# Minibinder substitutions against an Activator of Hsp90 ATPase homologue domain

A methionine in a short helix stands out at this site on the target, an Activator of Hsp90 ATPase homologue 1/2-like C-terminal domain-containing protein. The starting 65-residue minibinder gathers helix and strand side chains around it.

Target sequence: MEKVFEIYIKTTPDRLWQAITDAEMRSKYNFGVRINSDFSPGSRYEQSHPATDQRLGEGQNLEVDPPRRLVQSMTALWSEDVKSEGTSRVTWEIEPVGDSCRLTVTHDNLREGANAELYGGWPMILSGLKTLLETGELLTTPGSLMYSSQAAPGGGSPSER

Starting binder sequence: QEEWFKPESKFHQKLLEKALLKLNPDAKFDEENLGFRVDGEYVVIKSGDNEVKLPKAEVIRIFFQ

Co-folded model of the target and the binder:
């Protein structure tokens, strides 16, 4: 099974690449989750959240071609239900289009009928990414307040721990 | 008046369902009636006649179990 999401963002390829690969920037639009890696070809990455000591995801950077393409294996670790889904693949593709970029995210190697927790967040993640890069502000919704350590937009608040 | 919000994504829906079931194992889900509210550091989650209120940090912790 494959899920494909495609959006246009008014930004440069280098800024978009940074937003995808920087742990702090990732947390601003990805449900507070950070991605940690040096992003060398074949390197590992991990995903973490300050609200838990548990690893949330892991995998390898299978292809790394900045600022155009990143292919990652992905094993979700945040619950036994998602662990049972095994390893999937996430492909990020950045194409310059005029003053903007087209970003295509392909999440494939999913089991037929896979748990929607694996891929159901992409619309909100990509909307938050677009808002952050185009405005410099966090996308704030009633839902985003549930998984943020702060009650208002703007970032920078300490963890609730 | 208090507003009830619907899930904002399939991911968010699963998070709300998981939290509701952990606190109220007898909960019956009705996707059309699944809703939530954020009240400062608390979240209220409902589905049909079932309702739970918990700290935001607890929701995140339950989700990652």

Every structure and binding verdict here comes from prediction, not measurement.

Besides enclosing target Met146, the starting binder meets the target helix bearing Glu117, Gly120 and Gly121, and a patch including His49, Leu56 and Trp78. Each variant is built on the best design so far, called the parent.

1. Glu8→Gln changes a binder loop residue that hydrogen-bonds to target Thr141 and the Gly143 backbone. In predicted standing, this variant underperforms the parent. No reliable bound arrangement emerges. Glutamine keeps the size but loses the charge, so a carboxylate may be the better acceptor at the start of this target helix.

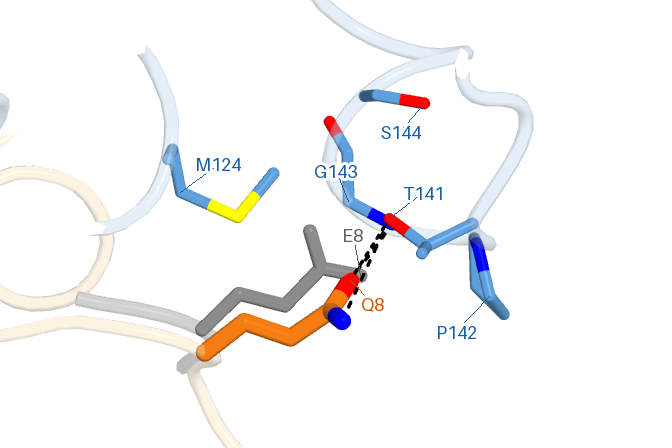
Glu8→Gln beside target Thr141 and Gly143, with the old side chain gray, the new one orange and target residues blue. Only one of the repeated predictions is pictured each time, with dashes for its possible hydrogen bonds; the description keeps to bonds found in a majority of the models.

2. Lys14→Arg/Phe36→Val/Phe64→Ile alters three binder contacts. Lys14 lies against target Glu117, Phe36 against Pro142, Gly143 and Met146, and Phe64 against His49, Thr52, Leu56 and Trp78. Think of this set as a large downgrade to predicted binding. The binder cannot be placed with confidence. Shrinking two aromatic side chains plausibly costs packing, but their effects are not separable.

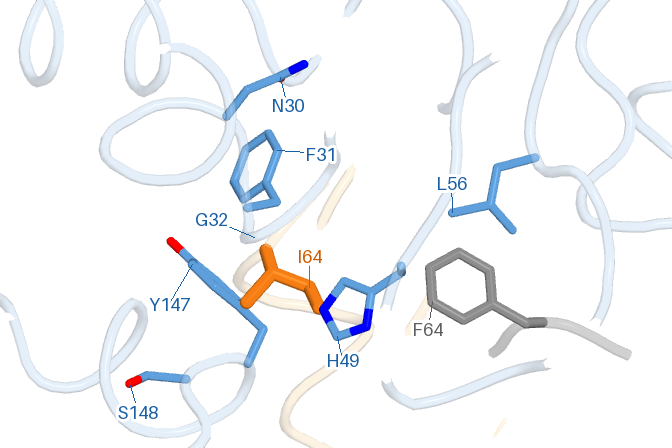
Phe64→Ile, overlaid on the parent's pose, near target Phe31, His49 and Leu56.

3. Leu16→Phe enlarges a residue in the binder's first helix that rests on target Met146. Its status is diminished predicted affinity versus the parent. The new contacts are uncertain, though a rigid ring may fit poorly among the side chains already surrounding the methionine.

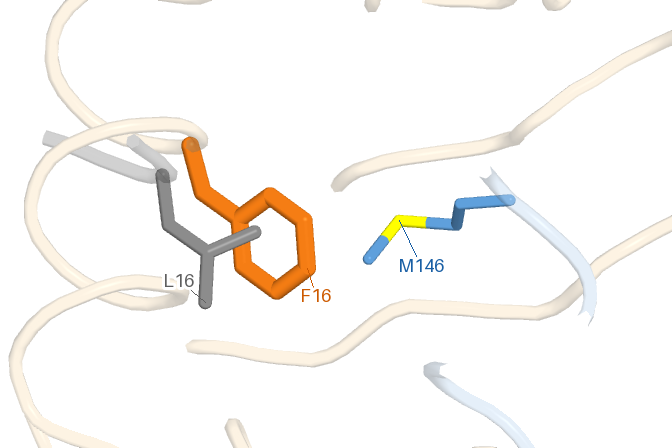
Leu16→Phe beside target Met146.

4. Leu20→Phe changes a residue further along the same binder helix, with no stable target contact. On evaluation, the substitution helps modelled binding, and this variant becomes the parent. Phe20 also stays off the target, while binder Arg61 gains a hydrogen bond to the target Ala51 backbone. The benefit may be indirect, through the binder's internal packing.

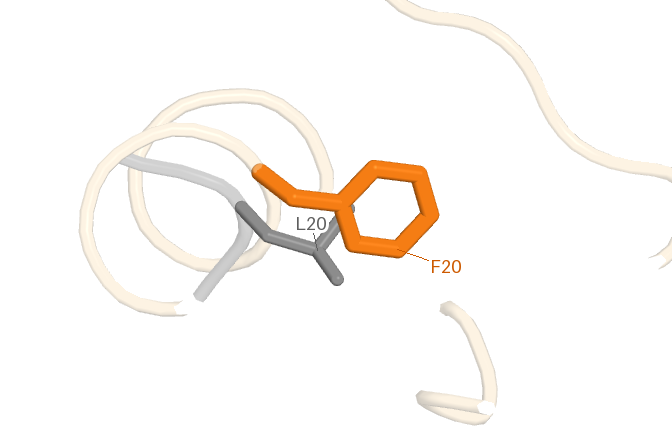
Leu20→Phe, with no target residue near enough to show.

5. Glu8→Gln/Val59→Tyr/Phe64→Asn replaces the binder's partner for target Thr141 and Gly143, a second-helix valine touching Met146, and the loop ring against Trp78. The combination greatly weakens predicted binding. Its placement is unresolved. Glu8→Gln is already unfavorable alone, and a small polar asparagine probably suits the tryptophan poorly. The tyrosine's own effect cannot be read here.

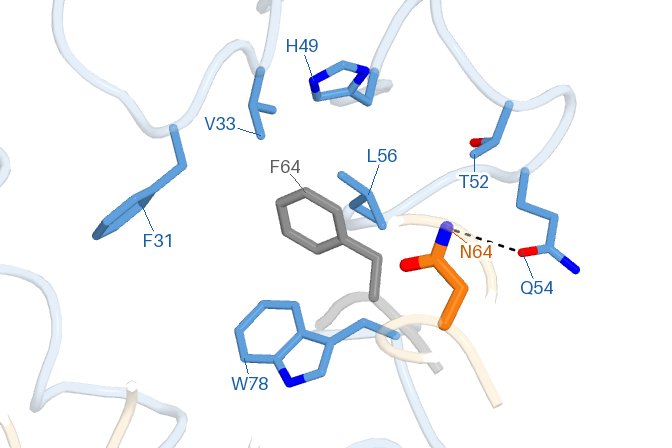
Phe64→Asn among target His49, Leu56 and Trp78.

6. Phe5→Asp puts an acid in the binder loop where a ring lies on target Pro142. The prediction flags it as probably looser than the parent. Asp5 still reaches Pro142, but likely offers less than an aromatic face, which stacks well on proline.

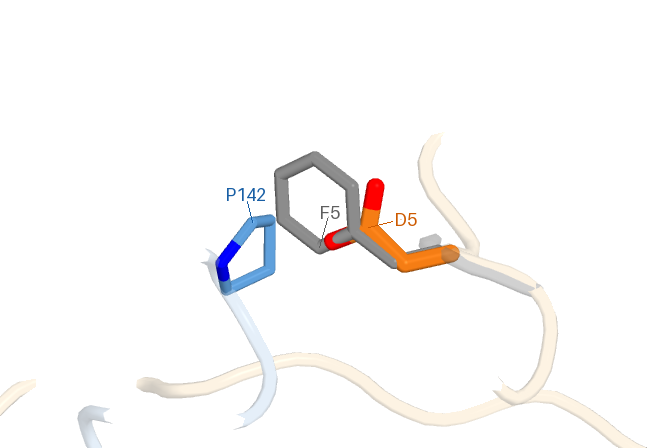
Phe5→Asp beside target Pro142.

7. His12→Pro/Pro55→Glu/Phe64→Gln changes a binder helix residue on target Met146, a strand residue without lasting target contact, and the ring on target Trp78. This set is predicted to underperform the parent by a wide margin. There is no dependable complex to inspect. Proline may disrupt the first helix, and glutamine may give up nonpolar packing.

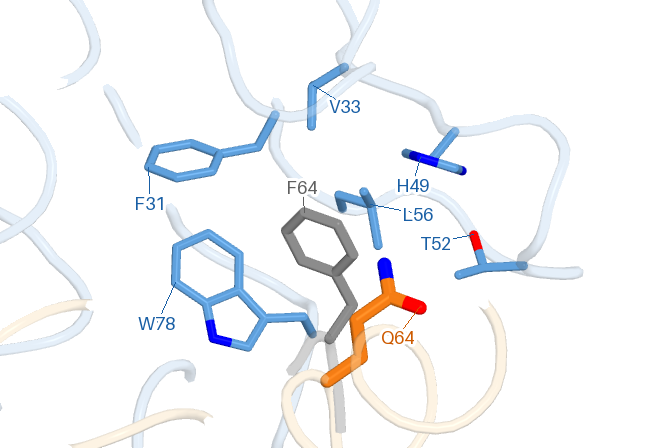
Phe64→Gln, overlaid on the parent's pose, near target Leu56 and Trp78.

8. Lys18→Ile/Ile60→Trp/Phe64→Met replaces the binder's salt bridge to target Glu117, its helical contact with His49 and Tyr147, and its ring on Trp78. Consider it a steep downgrade to expected binding. Ile18 leaves the target, Trp60 hydrogen-bonds to target His49 and the Phe31 backbone, and Met64 spreads across Thr52, Gln54, Leu56 and Trp78. The binder shifts, and its Phe11 trades target Gly120 and Gly121 for Trp78. The new contacts apparently do not repay that displacement and the lost salt bridge.

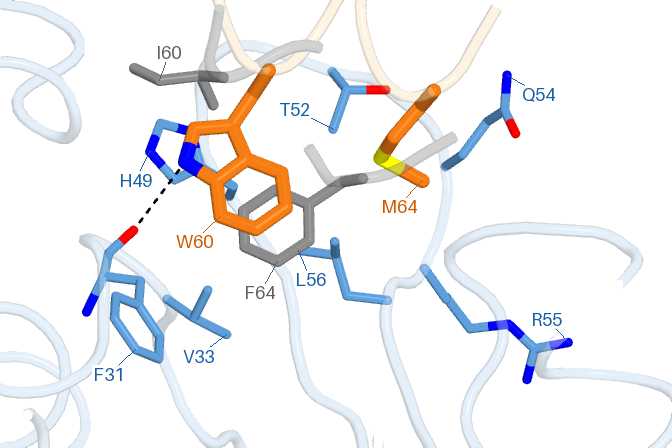
Ile60→Trp/Phe64→Met among target Phe31, His49, Thr52 and Leu56.

9. Phe63→His changes a residue in the binder's second helix that only grazes target Glu117. Computed affinity is sharply diminished versus the parent. His63 makes just glancing contact with target Trp78 and Glu117, which does not explain so large a loss. One possibility is that the more polar ring lacks a hydrogen-bond partner in this setting.

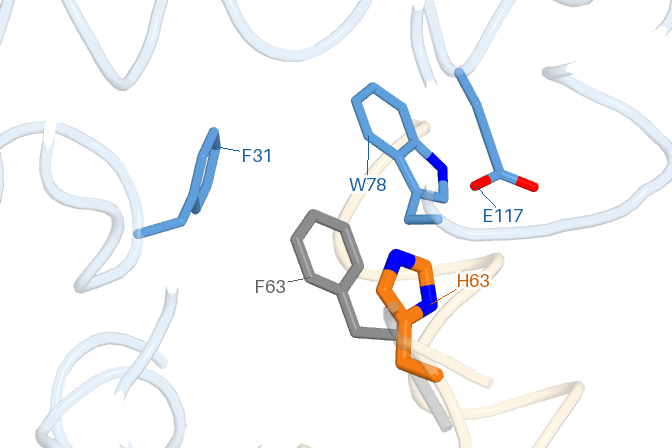
Phe63→His near target Phe31, Trp78 and Glu117.

10. Glu8→Lys reverses the charge of the binder residue bonded to target Thr141 and Gly143. When binding is modelled, the substitution hurts it. Lys8 keeps neither bond, and the binder moves. Its Lys14 gains a salt bridge to target Glu117, but its His12 leaves Met146 and its Lys56 loses the Leu145 backbone. Together with the glutamine result, this suggests that position 8 needs a negatively charged acceptor.

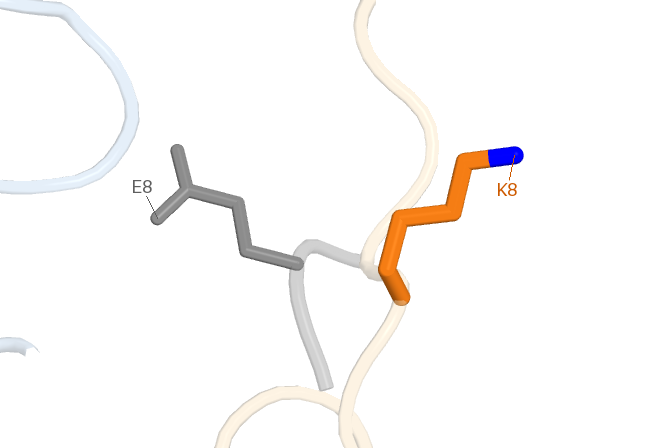
Glu8→Lys, with the parent overlaid on the new pose and no target residue close enough to show.

11. Glu41→Phe places a ring at a binder loop position with no persistent target contact. It is predicted to weaken binding substantially. Phe41 reaches target Gln150 and Ala151, and other contacts appear, while binder Phe11 loses target Gly120. That slip or an exposed hydrophobic ring may contribute, but the contacts give no clear explanation.

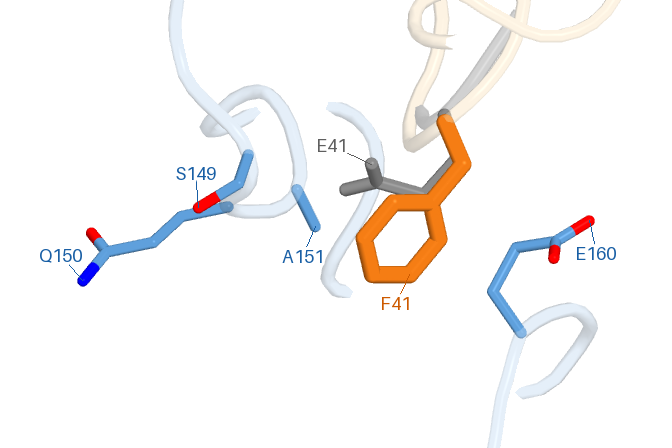
Glu41→Phe near target Ser149, Gln150 and Ala151.

12. Val44→Ile/Val59→Tyr/Phe63→His changes a binder strand residue off the interface, the valine on target Met146, and the ring skimming target Glu117. The prediction flags this set as probably tighter than the parent, and all three substitutions are carried forward. Ile44 stays off the target, while Tyr59 lies against target Met146 and Tyr147. His63 now meets target Phe31 and Tyr147 and hydrogen-bonds to the latter. Since Phe63→His alone is strongly unfavorable, context matters: Tyr59, one helical turn away, may help seat the histidine against a polar partner.

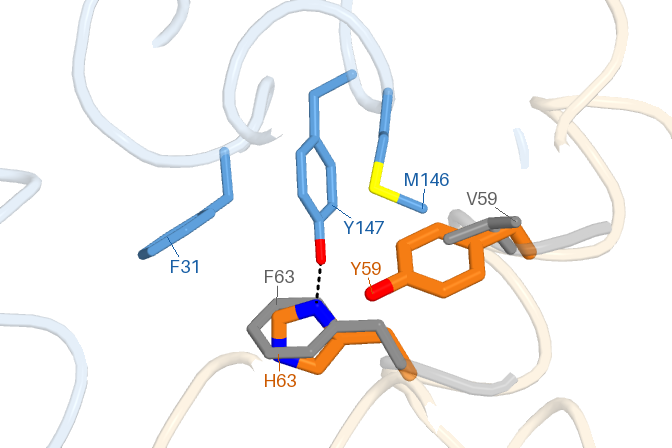
Val59→Tyr/Phe63→His beside target Phe31, Met146 and Tyr147.

13. Phe11→Arg/Arg37→Leu/Phe64→Ile alters two binder rings and a strand arginine that has no regular target partner. Phe11 covers target Phe31, Glu117, Gly120 and Gly121. Phe64 contacts target Val33, Leu56 and Trp78, and its backbone bonds to Gln54. In predicted standing, the set falls far below the parent. No trustworthy pose results, plausibly because two separate patches lose their aromatic partners at once.

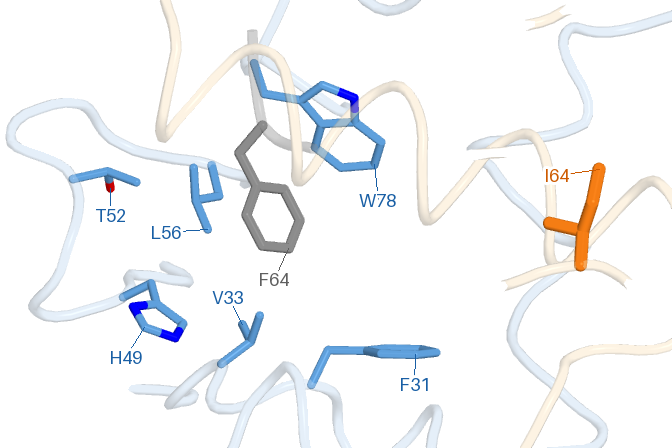
Phe64→Ile, overlaid on the parent's pose, near target Val33, Leu56 and Trp78.

14. Ala57→Glu lengthens a residue in the binder's second helix that scarcely reaches target Ala51. Think of it as an upgrade to predicted binding, and the new parent. Glu57 now rests against Ala51. No salt bridge appears, so the gain may owe more to reach than to charge.

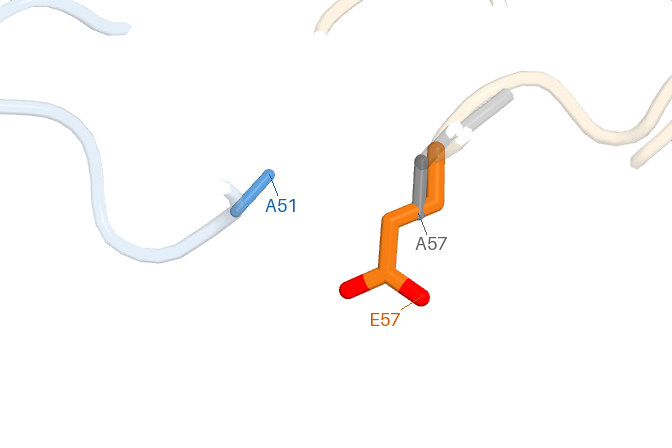
Ala57→Glu beside target Ala51.

15. Phe11→Thr shrinks the binder's first-helix ring that covers target Phe31, Gly120 and Gly121. Its status is greatly diminished predicted affinity. Thr11 only brushes Gly120, and a new contact between binder Val38 and target Met146 does not compensate. Glycines leave the target's helical backbone exposed, and a broad ring probably covers that surface as threonine cannot.

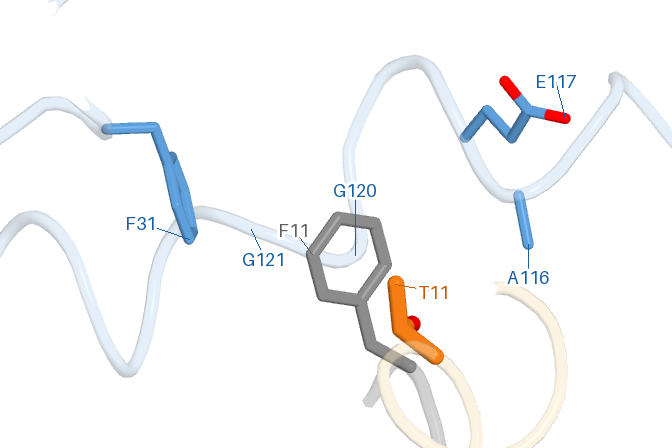
Phe11→Thr near target Phe31, Gly120 and Gly121.

16. Phe11→His/Lys18→Arg/Val38→Arg changes the same binder ring, the lysine paired with target Glu117, and a strand valine at the fringe of target Pro142, Leu145 and Met146. On evaluation, the set hurts modelled binding severely. His11 keeps the glycines but loses target Phe31, Arg18 preserves the salt bridge, and Arg38 bonds to the target backbone at Leu145, Ser148 and Gln150. Meanwhile, binder His12 loses target Met146 and binder Lys56 loses Leu145. Arg38 may displace Lys56, and His11 may be too polar, but neither effect is isolated.

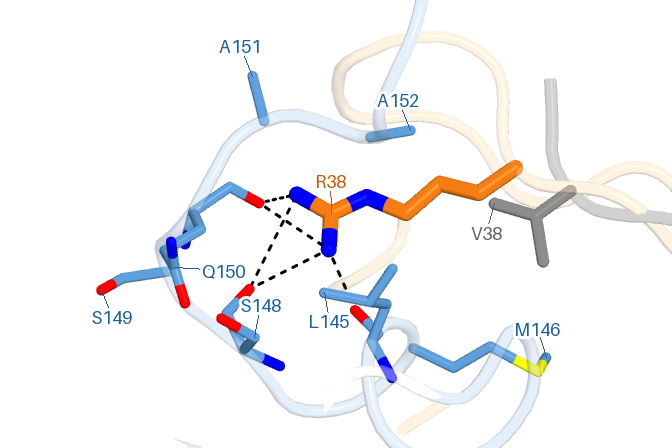
Val38→Arg beside target Leu145, Ser148 and Gln150.

The best design is variant 14, which carries Leu20→Phe/Val44→Ile/Ala57→Glu/Val59→Tyr/Phe63→His. It is predicted to bind far better than the start, with a confidently modelled interface.

Final binder sequence: QEEWFKPESKFHQKLLEKAFLKLNPDAKFDEENLGFRVDGEYVIIKSGDNEVKLPKEEYIRIHFQ

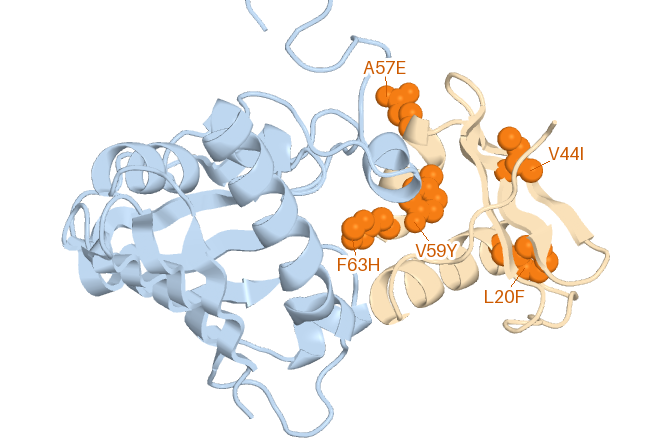
The final complex, with the target pale blue, the binder pale orange and side chains that differ from the start as orange spheres.

The predictions favor a broad nonpolar ring at binder position 11, over target Phe31, Gly120 and Gly121, and another at position 5, on target Pro142. They favor glutamate at position 8 for target Thr141 and Gly143. Phenylalanine at 64 also looks worth keeping against target Val33, Leu56 and Trp78, although it is only ever replaced alongside other substitutions.

Around target Met146, the favored binder retains His12, Leu16, Phe36, Val43 and Lys56, with leucine preferred to phenylalanine at 16. Its Tyr59, Ile60 and His63 meet target Tyr147, its Glu57 and Arg61 engage Ala51, and its Lys18 pairs with Glu117. Away from the interface, phenylalanine is preferred to leucine at binder position 20.

The predictions argue against neutralizing or reversing the charge at 8, putting small polar residues at 5 or 11, placing phenylalanine at 41, and introducing His63 without its accompanying substitutions. Added contacts tend not to help when the established ones at the glycine pair or Met146 are lost.